The target is the DRBM domain of maternal effect protein staufen from Drosophila melanogaster.

Target sequence: NPITKLIQLQQTRKEKEPIFELIAKNGNETARRREFVMEVSASGSTARGTGNSKKLAKRNAAQALFELLEA

Starting antibody Fv, numbered sequentially along each chain: VH: EVQLVESGGGLVQPGGSLRLSCAASGFTVGDYWMNWVRQAPGKGLEWVGEIRSELDDGTTHYAESVKGRFTISRDDSKNSLYLQMNSLKTEDTAVYYCARDDYEISGGFYLLYGFDPWGQGTTVTVSS VL: DIVMTQTPLSLSVTPGQPASISCKSSQSLVAFNGINALNWVLQKPGQSPQRLIYEASKRASGVPDRFSGSGSGTDFTLKISRVEAEDVGVYYCMQDLTLVTFGQGTKLEIK

A model of the two together, with the target as the first chain:
């Protein structure tokens, strides 16, 4: 779970928890083809992820930031 | 290797209730959007409803013809999908299929590839 | 409430000859990302439905290349270049842009 990994990384490094923000939503409530854009920030870095649900976009954003912070 | 198997069909009187099951193997049912589709004797396919993935909070949607009477649910511990049918009418007589929305995540986009697999179907007969 | 209309509802074809099935939607099936949310499904006699075409024109795995889909927006076509005996069955178009609706089906028979 990328969200859990990101939180654990921040805890291990004694840094503040990640902050997630919904940036955009494309498609209506009943659309089967939708896009959510989520942004996550931690330790002075940010990353974005997308998906057809808030949770998927959040997971993809977390994975992107995790990889950035471990680079 | 991915499979869906429906069960629970039978004969029921109008106004009665019946619960259908759909057992999944080869994939985790909560990771996918899942559908019920029915086919009345000699007729075409009619979508009944959907339950979306756990990441979509298991949100459900229904065709107008069944809204308020049918409920779709999922049991992750049994990797199974259910259709609870209440207040049954003779026009609900059909073979009921479950079907998985096939998909891929590419570049952050959720790409739908249609329904695969389909189950073999289970027959519901509503007759007095 | 997207209505899907198929024509013809039935056709009878000599083996080796082409077949063409039309599907029209009451609304555009173009999603925000430019994809046509149109699928074709085949139900062979006595069998469950099976996926044939997705995104209007893409063949599912294992589907012979004699099947092709085309169209965009509201008008879509399924073609079989050379009909074989195994192609008999009922063909449905299916939209998955908002909720899901099927066309009435087109029964393909061999003469």

All structures and binding effects here are computed predictions, not experimental measurements.

What happens with L to D at light-chain position 99, where the leucine only grazes target T30 and R32?

Prediction: Predicted binding is slightly improved, and this mutant becomes the template, the design on which further edits are made. D99 has only marginal contact with target R32, while heavy-chain N35 gains a hydrogen bond to that arginine. A negative charge may suit this arginine-rich target loop.

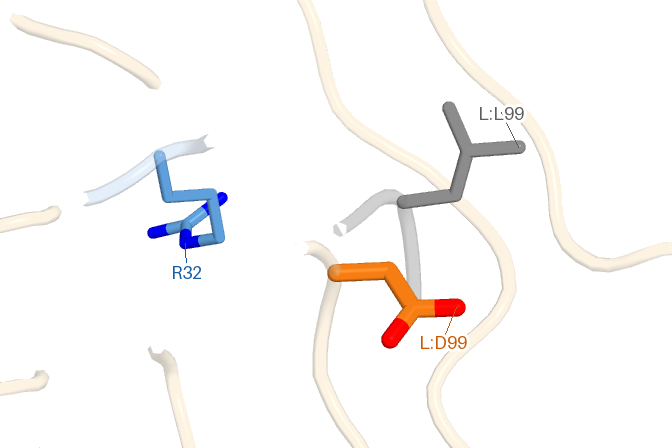
Light-chain L to D at position 99 beside target R32, with the old side chain gray, the new one orange and the target blue. Only one of the repeated predictions is pictured each time, with dashes for its possible hydrogen bonds; the text counts only contacts that most of the models share.

Heavy-chain G108 shares a backbone hydrogen bond with target T50. What does G to F at position 108 do?

Prediction: The edit leaves predicted binding essentially unchanged and is not kept. The ring rests against target L56 and N60, but heavy-chain W33, N35 and L55 each lose a contact, which may cancel the gain.

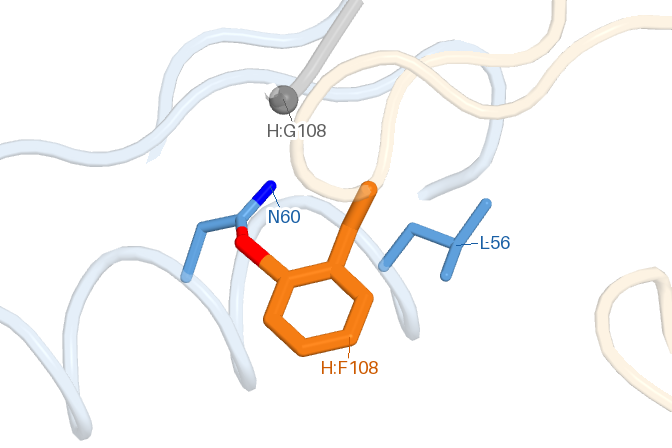
Heavy-chain G to F at position 108, with target L56 and N60.

What about D to T at light-chain position 96, whose aspartate forms a salt bridge with target R33?

Prediction: Predicted binding is reduced, so D96 stays. The mutant cannot be placed reliably on the target. Threonine is neutral, and losing the charge that pairs with arginine is the likely cost.

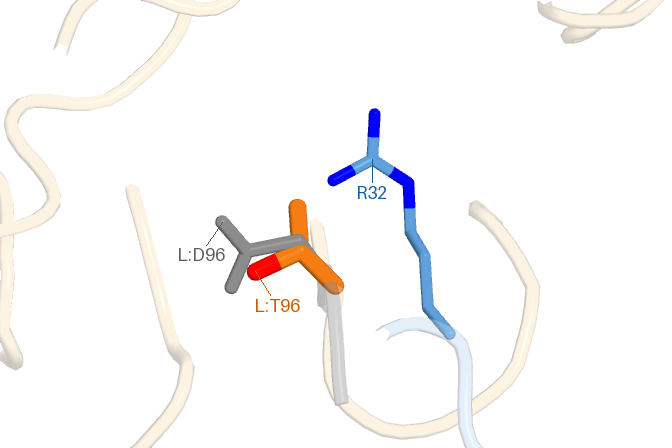
Light-chain D to T at position 96, with target R32.

Heavy-chain F109 lies against target T50. How does F to T at position 109 fare?

Prediction: With predicted binding about the same, the template stands. T109 hydrogen-bonds to target E35 and T50, but heavy-chain W33 and L55 lose some packing, perhaps an even trade.

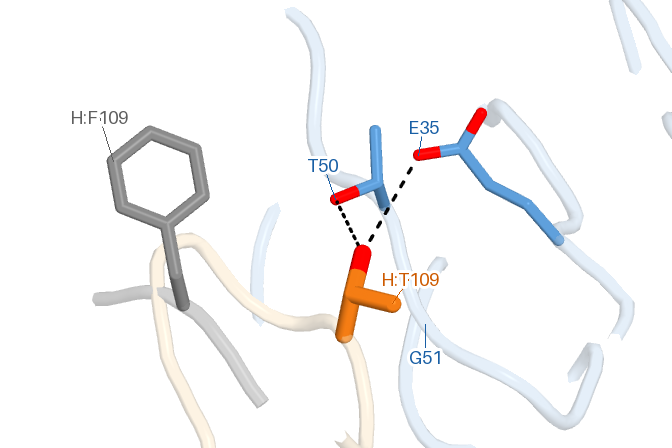
Heavy-chain F to T at position 109, with target E35, T50 and G51.

What follows from A to W at light-chain position 37, where the alanine sits against target R33?

Prediction: Predicted binding is greatly improved, making this mutant the template. W37 still meets target R33, and its broad ring probably offers more packing and a cation-pi interaction. Heavy-chain D101 also gains a salt bridge to that arginine, and light-chain N33 a hydrogen bond to target E35.

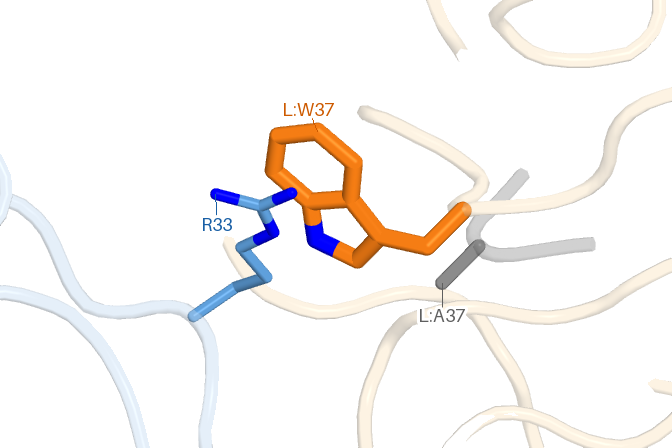
Light-chain A to W at position 37, with target R33.

Heavy-chain I105 rests on target N60. What is the effect of I to H at position 105?

Prediction: This mutant shows sharply reduced predicted binding and is set aside. H105 hardly reaches target N60, and heavy-chain F109 loses its packing against target T50. A flat, polar ring may fit here less well than a branched hydrocarbon.

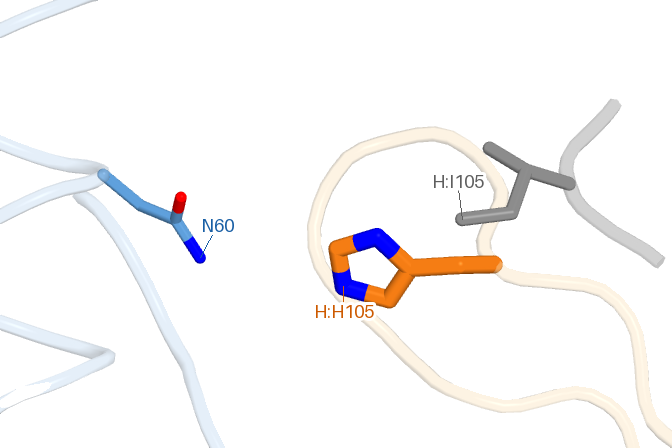
Heavy-chain I to H at position 105, with target N60.

And D to L at heavy-chain position 56, where the aspartate just brushes target N52 and S53?

Prediction: Predicted binding is greatly reduced, and the template keeps D56. No dependable bound arrangement emerges. Despite its faint contacts, the aspartate may complement a polar, positively charged surface in a way leucine cannot.

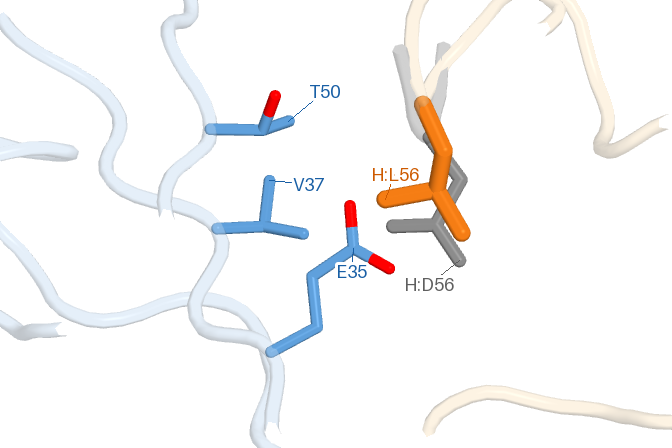
Heavy-chain D to L at position 56, with target E35, V37 and T50.

Heavy-chain N35 now makes only light contact with target R32. What comes of N to W at position 35?

Prediction: The result is strongly reduced predicted binding, so N35 remains. W35 finds no stable target contact, the antibody shifts, and heavy-chain D101 loses its salt bridge to target R33. Tryptophan is probably too bulky for the space around target R32.

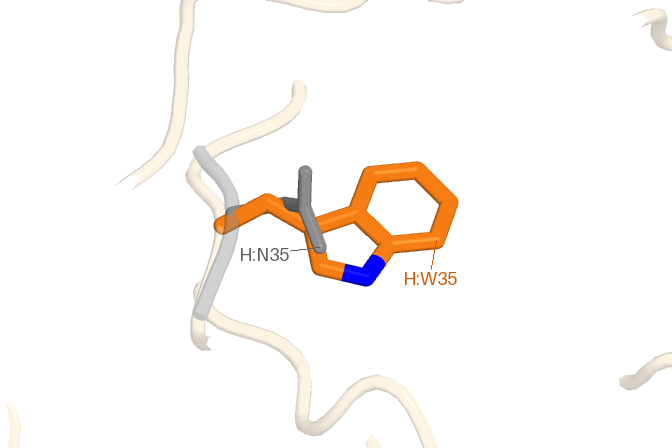
Heavy-chain N to W at position 35, with no target residue near enough to draw.

How does G to V at heavy-chain position 107 turn out, given that the glycine skims target R48 and A64?

Prediction: Predicted binding is reduced, and the edit is dropped. Valine makes the same faint contacts, while heavy-chain Y110 loses its packing against target L56. The binder's loop may need glycine's backbone freedom.

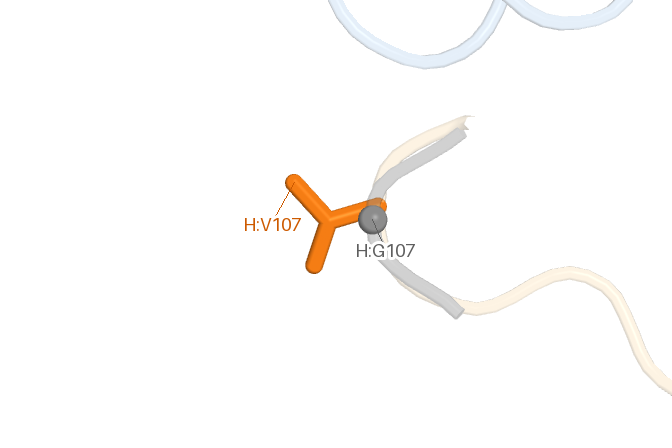
Heavy-chain G to V at position 107, with no target residue in drawing range.

Heavy-chain L112 presses against target R33. What does L to E at position 112 bring?

Prediction: It brings greatly reduced predicted binding, and L112 is retained. The complex cannot be modelled with confidence. Although glutamate could pair with arginine, this spot seems to need nonpolar packing, and another acid may repel those already around target R33.

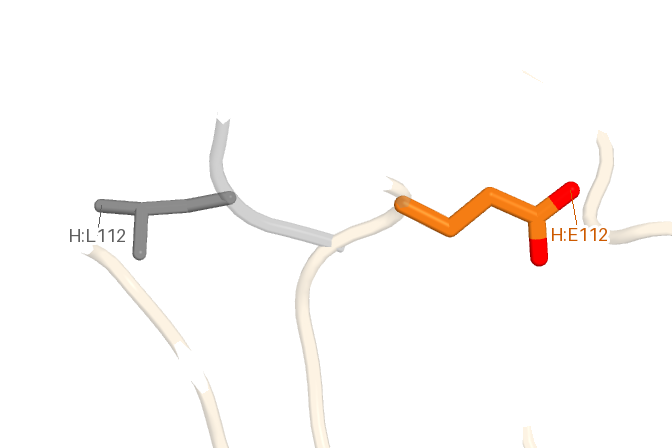
Heavy-chain L to E at position 112, with no target residue close enough to show.

What about F to R at heavy-chain position 109, where the ring leans on target T50?

Prediction: Predicted binding is effectively unchanged, as is the template. R109 only grazes target T50, while heavy-chain L55 and D57 gain polar contacts with target K55. These may make up for the lost ring packing.

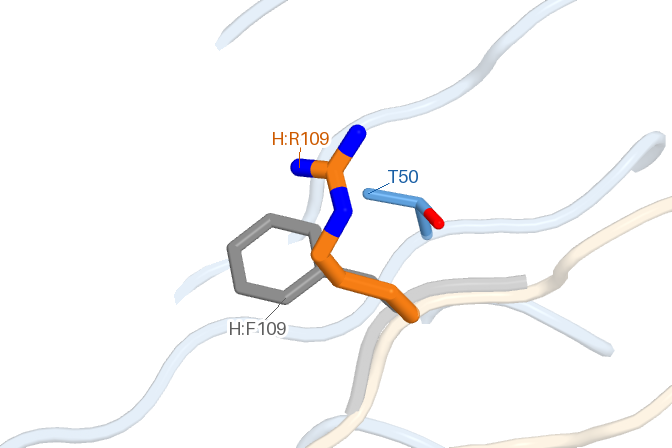
Heavy-chain F to R at position 109, with target T50.

Heavy-chain R52 has a glancing contact with target R32. What happens with R to Y at position 52?

Prediction: Predicted binding is severely reduced, so R52 stays. No reliable placement is found for the mutant, and the arginine's sparse contacts do not explain so large an effect.

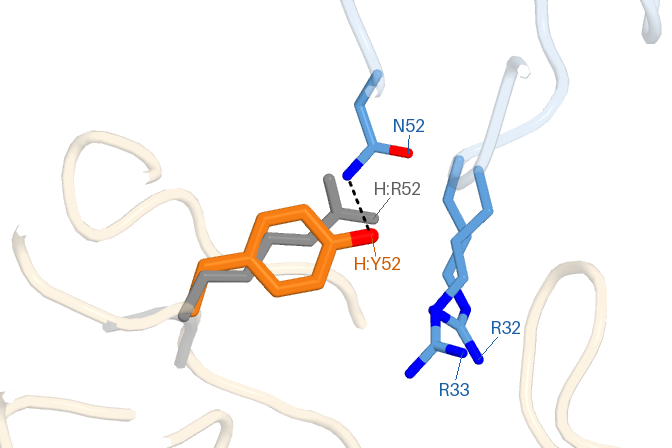
Heavy-chain R to Y at position 52, with target R32, R33 and N52.

What does L to Q at light-chain position 97 do, where the leucine's backbone hydrogen-bonds to that of target R32?

Prediction: The mutant is not carried forward, its predicted binding being about the same. Q97 keeps the bond and adds another to the backbone of target R33. Because these bonds use the main chain, the side chain probably matters less.

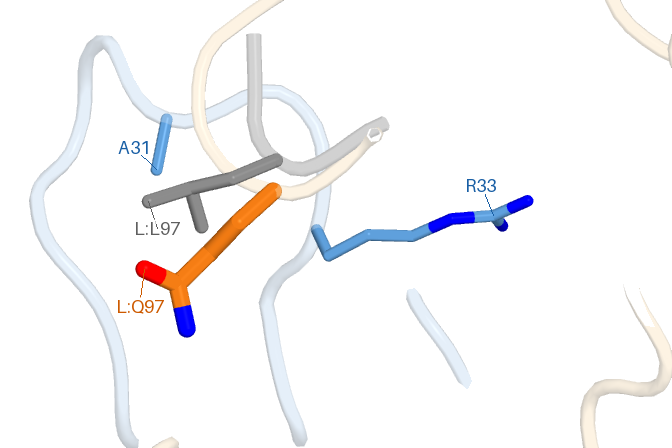
Light-chain L to Q at position 97, with target A31 and R33.

Heavy-chain W33 lies against target R32 and N52. How does W to Y at position 33 fare?

Prediction: Predicted binding is greatly reduced, and W33 is kept. The mutant's position on the target is uncertain. Tyrosine is also aromatic, but its smaller ring may be unable to span both target residues.

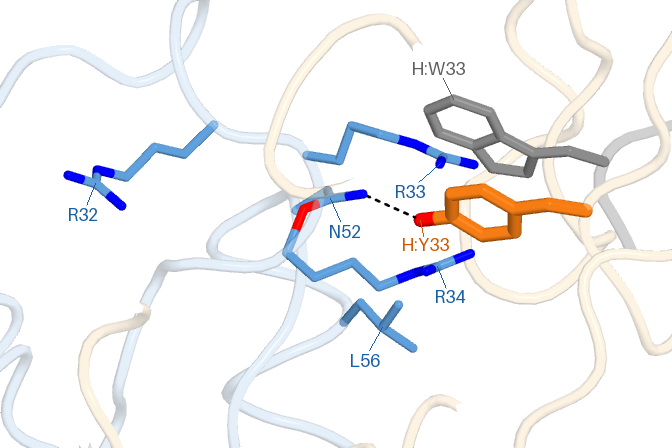
Heavy-chain W to Y at position 33, with target R32, R33, R34, N52 and L56.

What follows from F to Y at heavy-chain position 109, where the phenylalanine contacts target T50?

Prediction: Predicted binding is improved, and this mutant takes over as the template. Y109 rests on target T50 as before, so the contacts do not explain the gain. Possibly a ring with a hydroxyl suits these polar surroundings while preserving the packing.

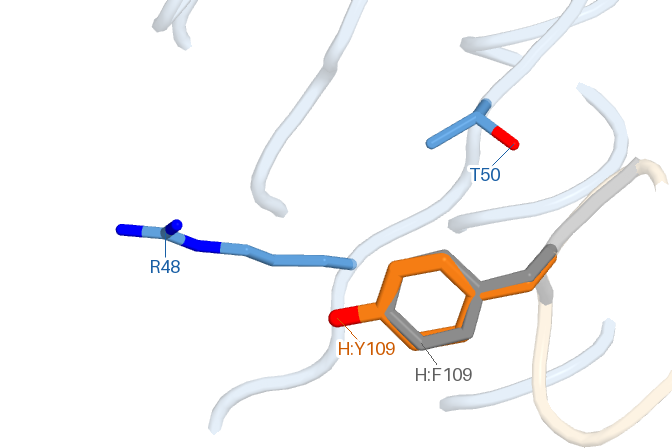
Heavy-chain F to Y at position 109, with target R48 and T50.

Light-chain D96 makes backbone hydrogen bonds to target R32 and R33 and a salt bridge with the latter. What comes of D to E at position 96?

Prediction: The edit leaves predicted binding roughly unchanged and is not adopted. The antibody shifts, and E96 directs both a backbone hydrogen bond and a salt bridge to target R32. Together with the threonine mutant, this suggests that charge matters more here than length.

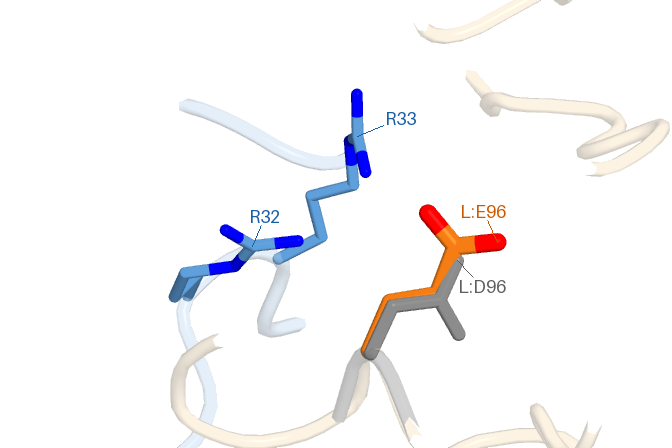
Light-chain D to E at position 96, with target R32 and R33.

What is the effect of I to D at heavy-chain position 105, where the isoleucine meets target N60?

Prediction: Predicted binding is greatly reduced, and the template holds. D105 forms a salt bridge with target R59, but heavy-chain L55 loses its packing there and heavy-chain N35 its hydrogen bond to target R32. As with histidine, a polar side chain seems a poor substitute for isoleucine.

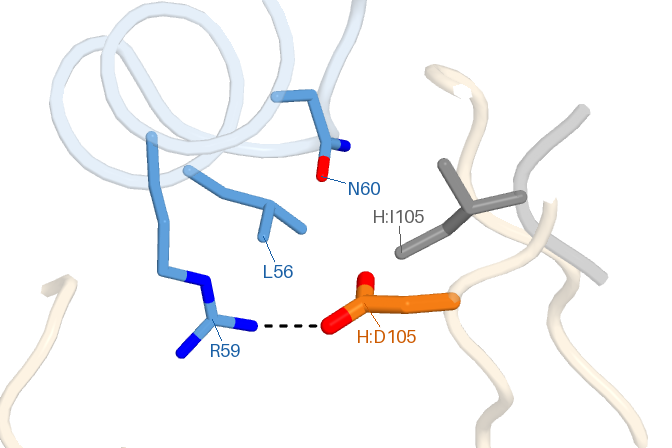
Heavy-chain I to D at position 105, with target L56, R59 and N60.

Which design comes out best overall?

It carries L to D at light-chain position 99, A to W at light-chain position 37 and F to Y at heavy-chain position 109. Predicted binding is greatly improved over the start, and the interface is modelled with moderate confidence.

Final sequence: VH: EVQLVESGGGLVQPGGSLRLSCAASGFTVGDYWMNWVRQAPGKGLEWVGEIRSELDDGTTHYAESVKGRFTISRDDSKNSLYLQMNSLKTEDTAVYYCARDDYEISGGYYLLYGFDPWGQGTTVTVSS VL: DIVMTQTPLSLSVTPGQPASISCKSSQSLVAFNGINWLNWVLQKPGQSPQRLIYEASKRASGVPDRFSGSGSGTDFTLKISRVEAEDVGVYYCMQDLTDVTFGQGTKLEIK

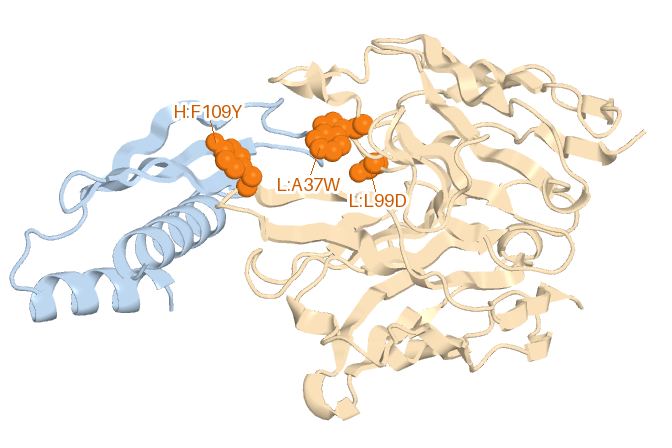
The final complex, with the target pale blue, the binder pale orange and the side chains that differ from the start as orange spheres.

What does this target want from a binder?

The predictions favor surrounding target R32 and R33 with acids and large rings. Heavy-chain E50 and D101 and an acid at light-chain position 96 supply salt bridges, with light-chain D99 a modest help nearby. Heavy-chain W33 and L112 and light-chain W37 provide packing. Further along, the predictions favor nonpolar heavy-chain I105 against target N60, and tyrosine at the otherwise tolerant heavy-chain position 109 against target T50.

In the heavy chain, they argue against great bulk at position 35, a smaller ring at 33, polar replacements at 105 and an acid at 112. They also favor keeping heavy-chain R52, D56 and G107: a residue with few contacts is not necessarily free to change.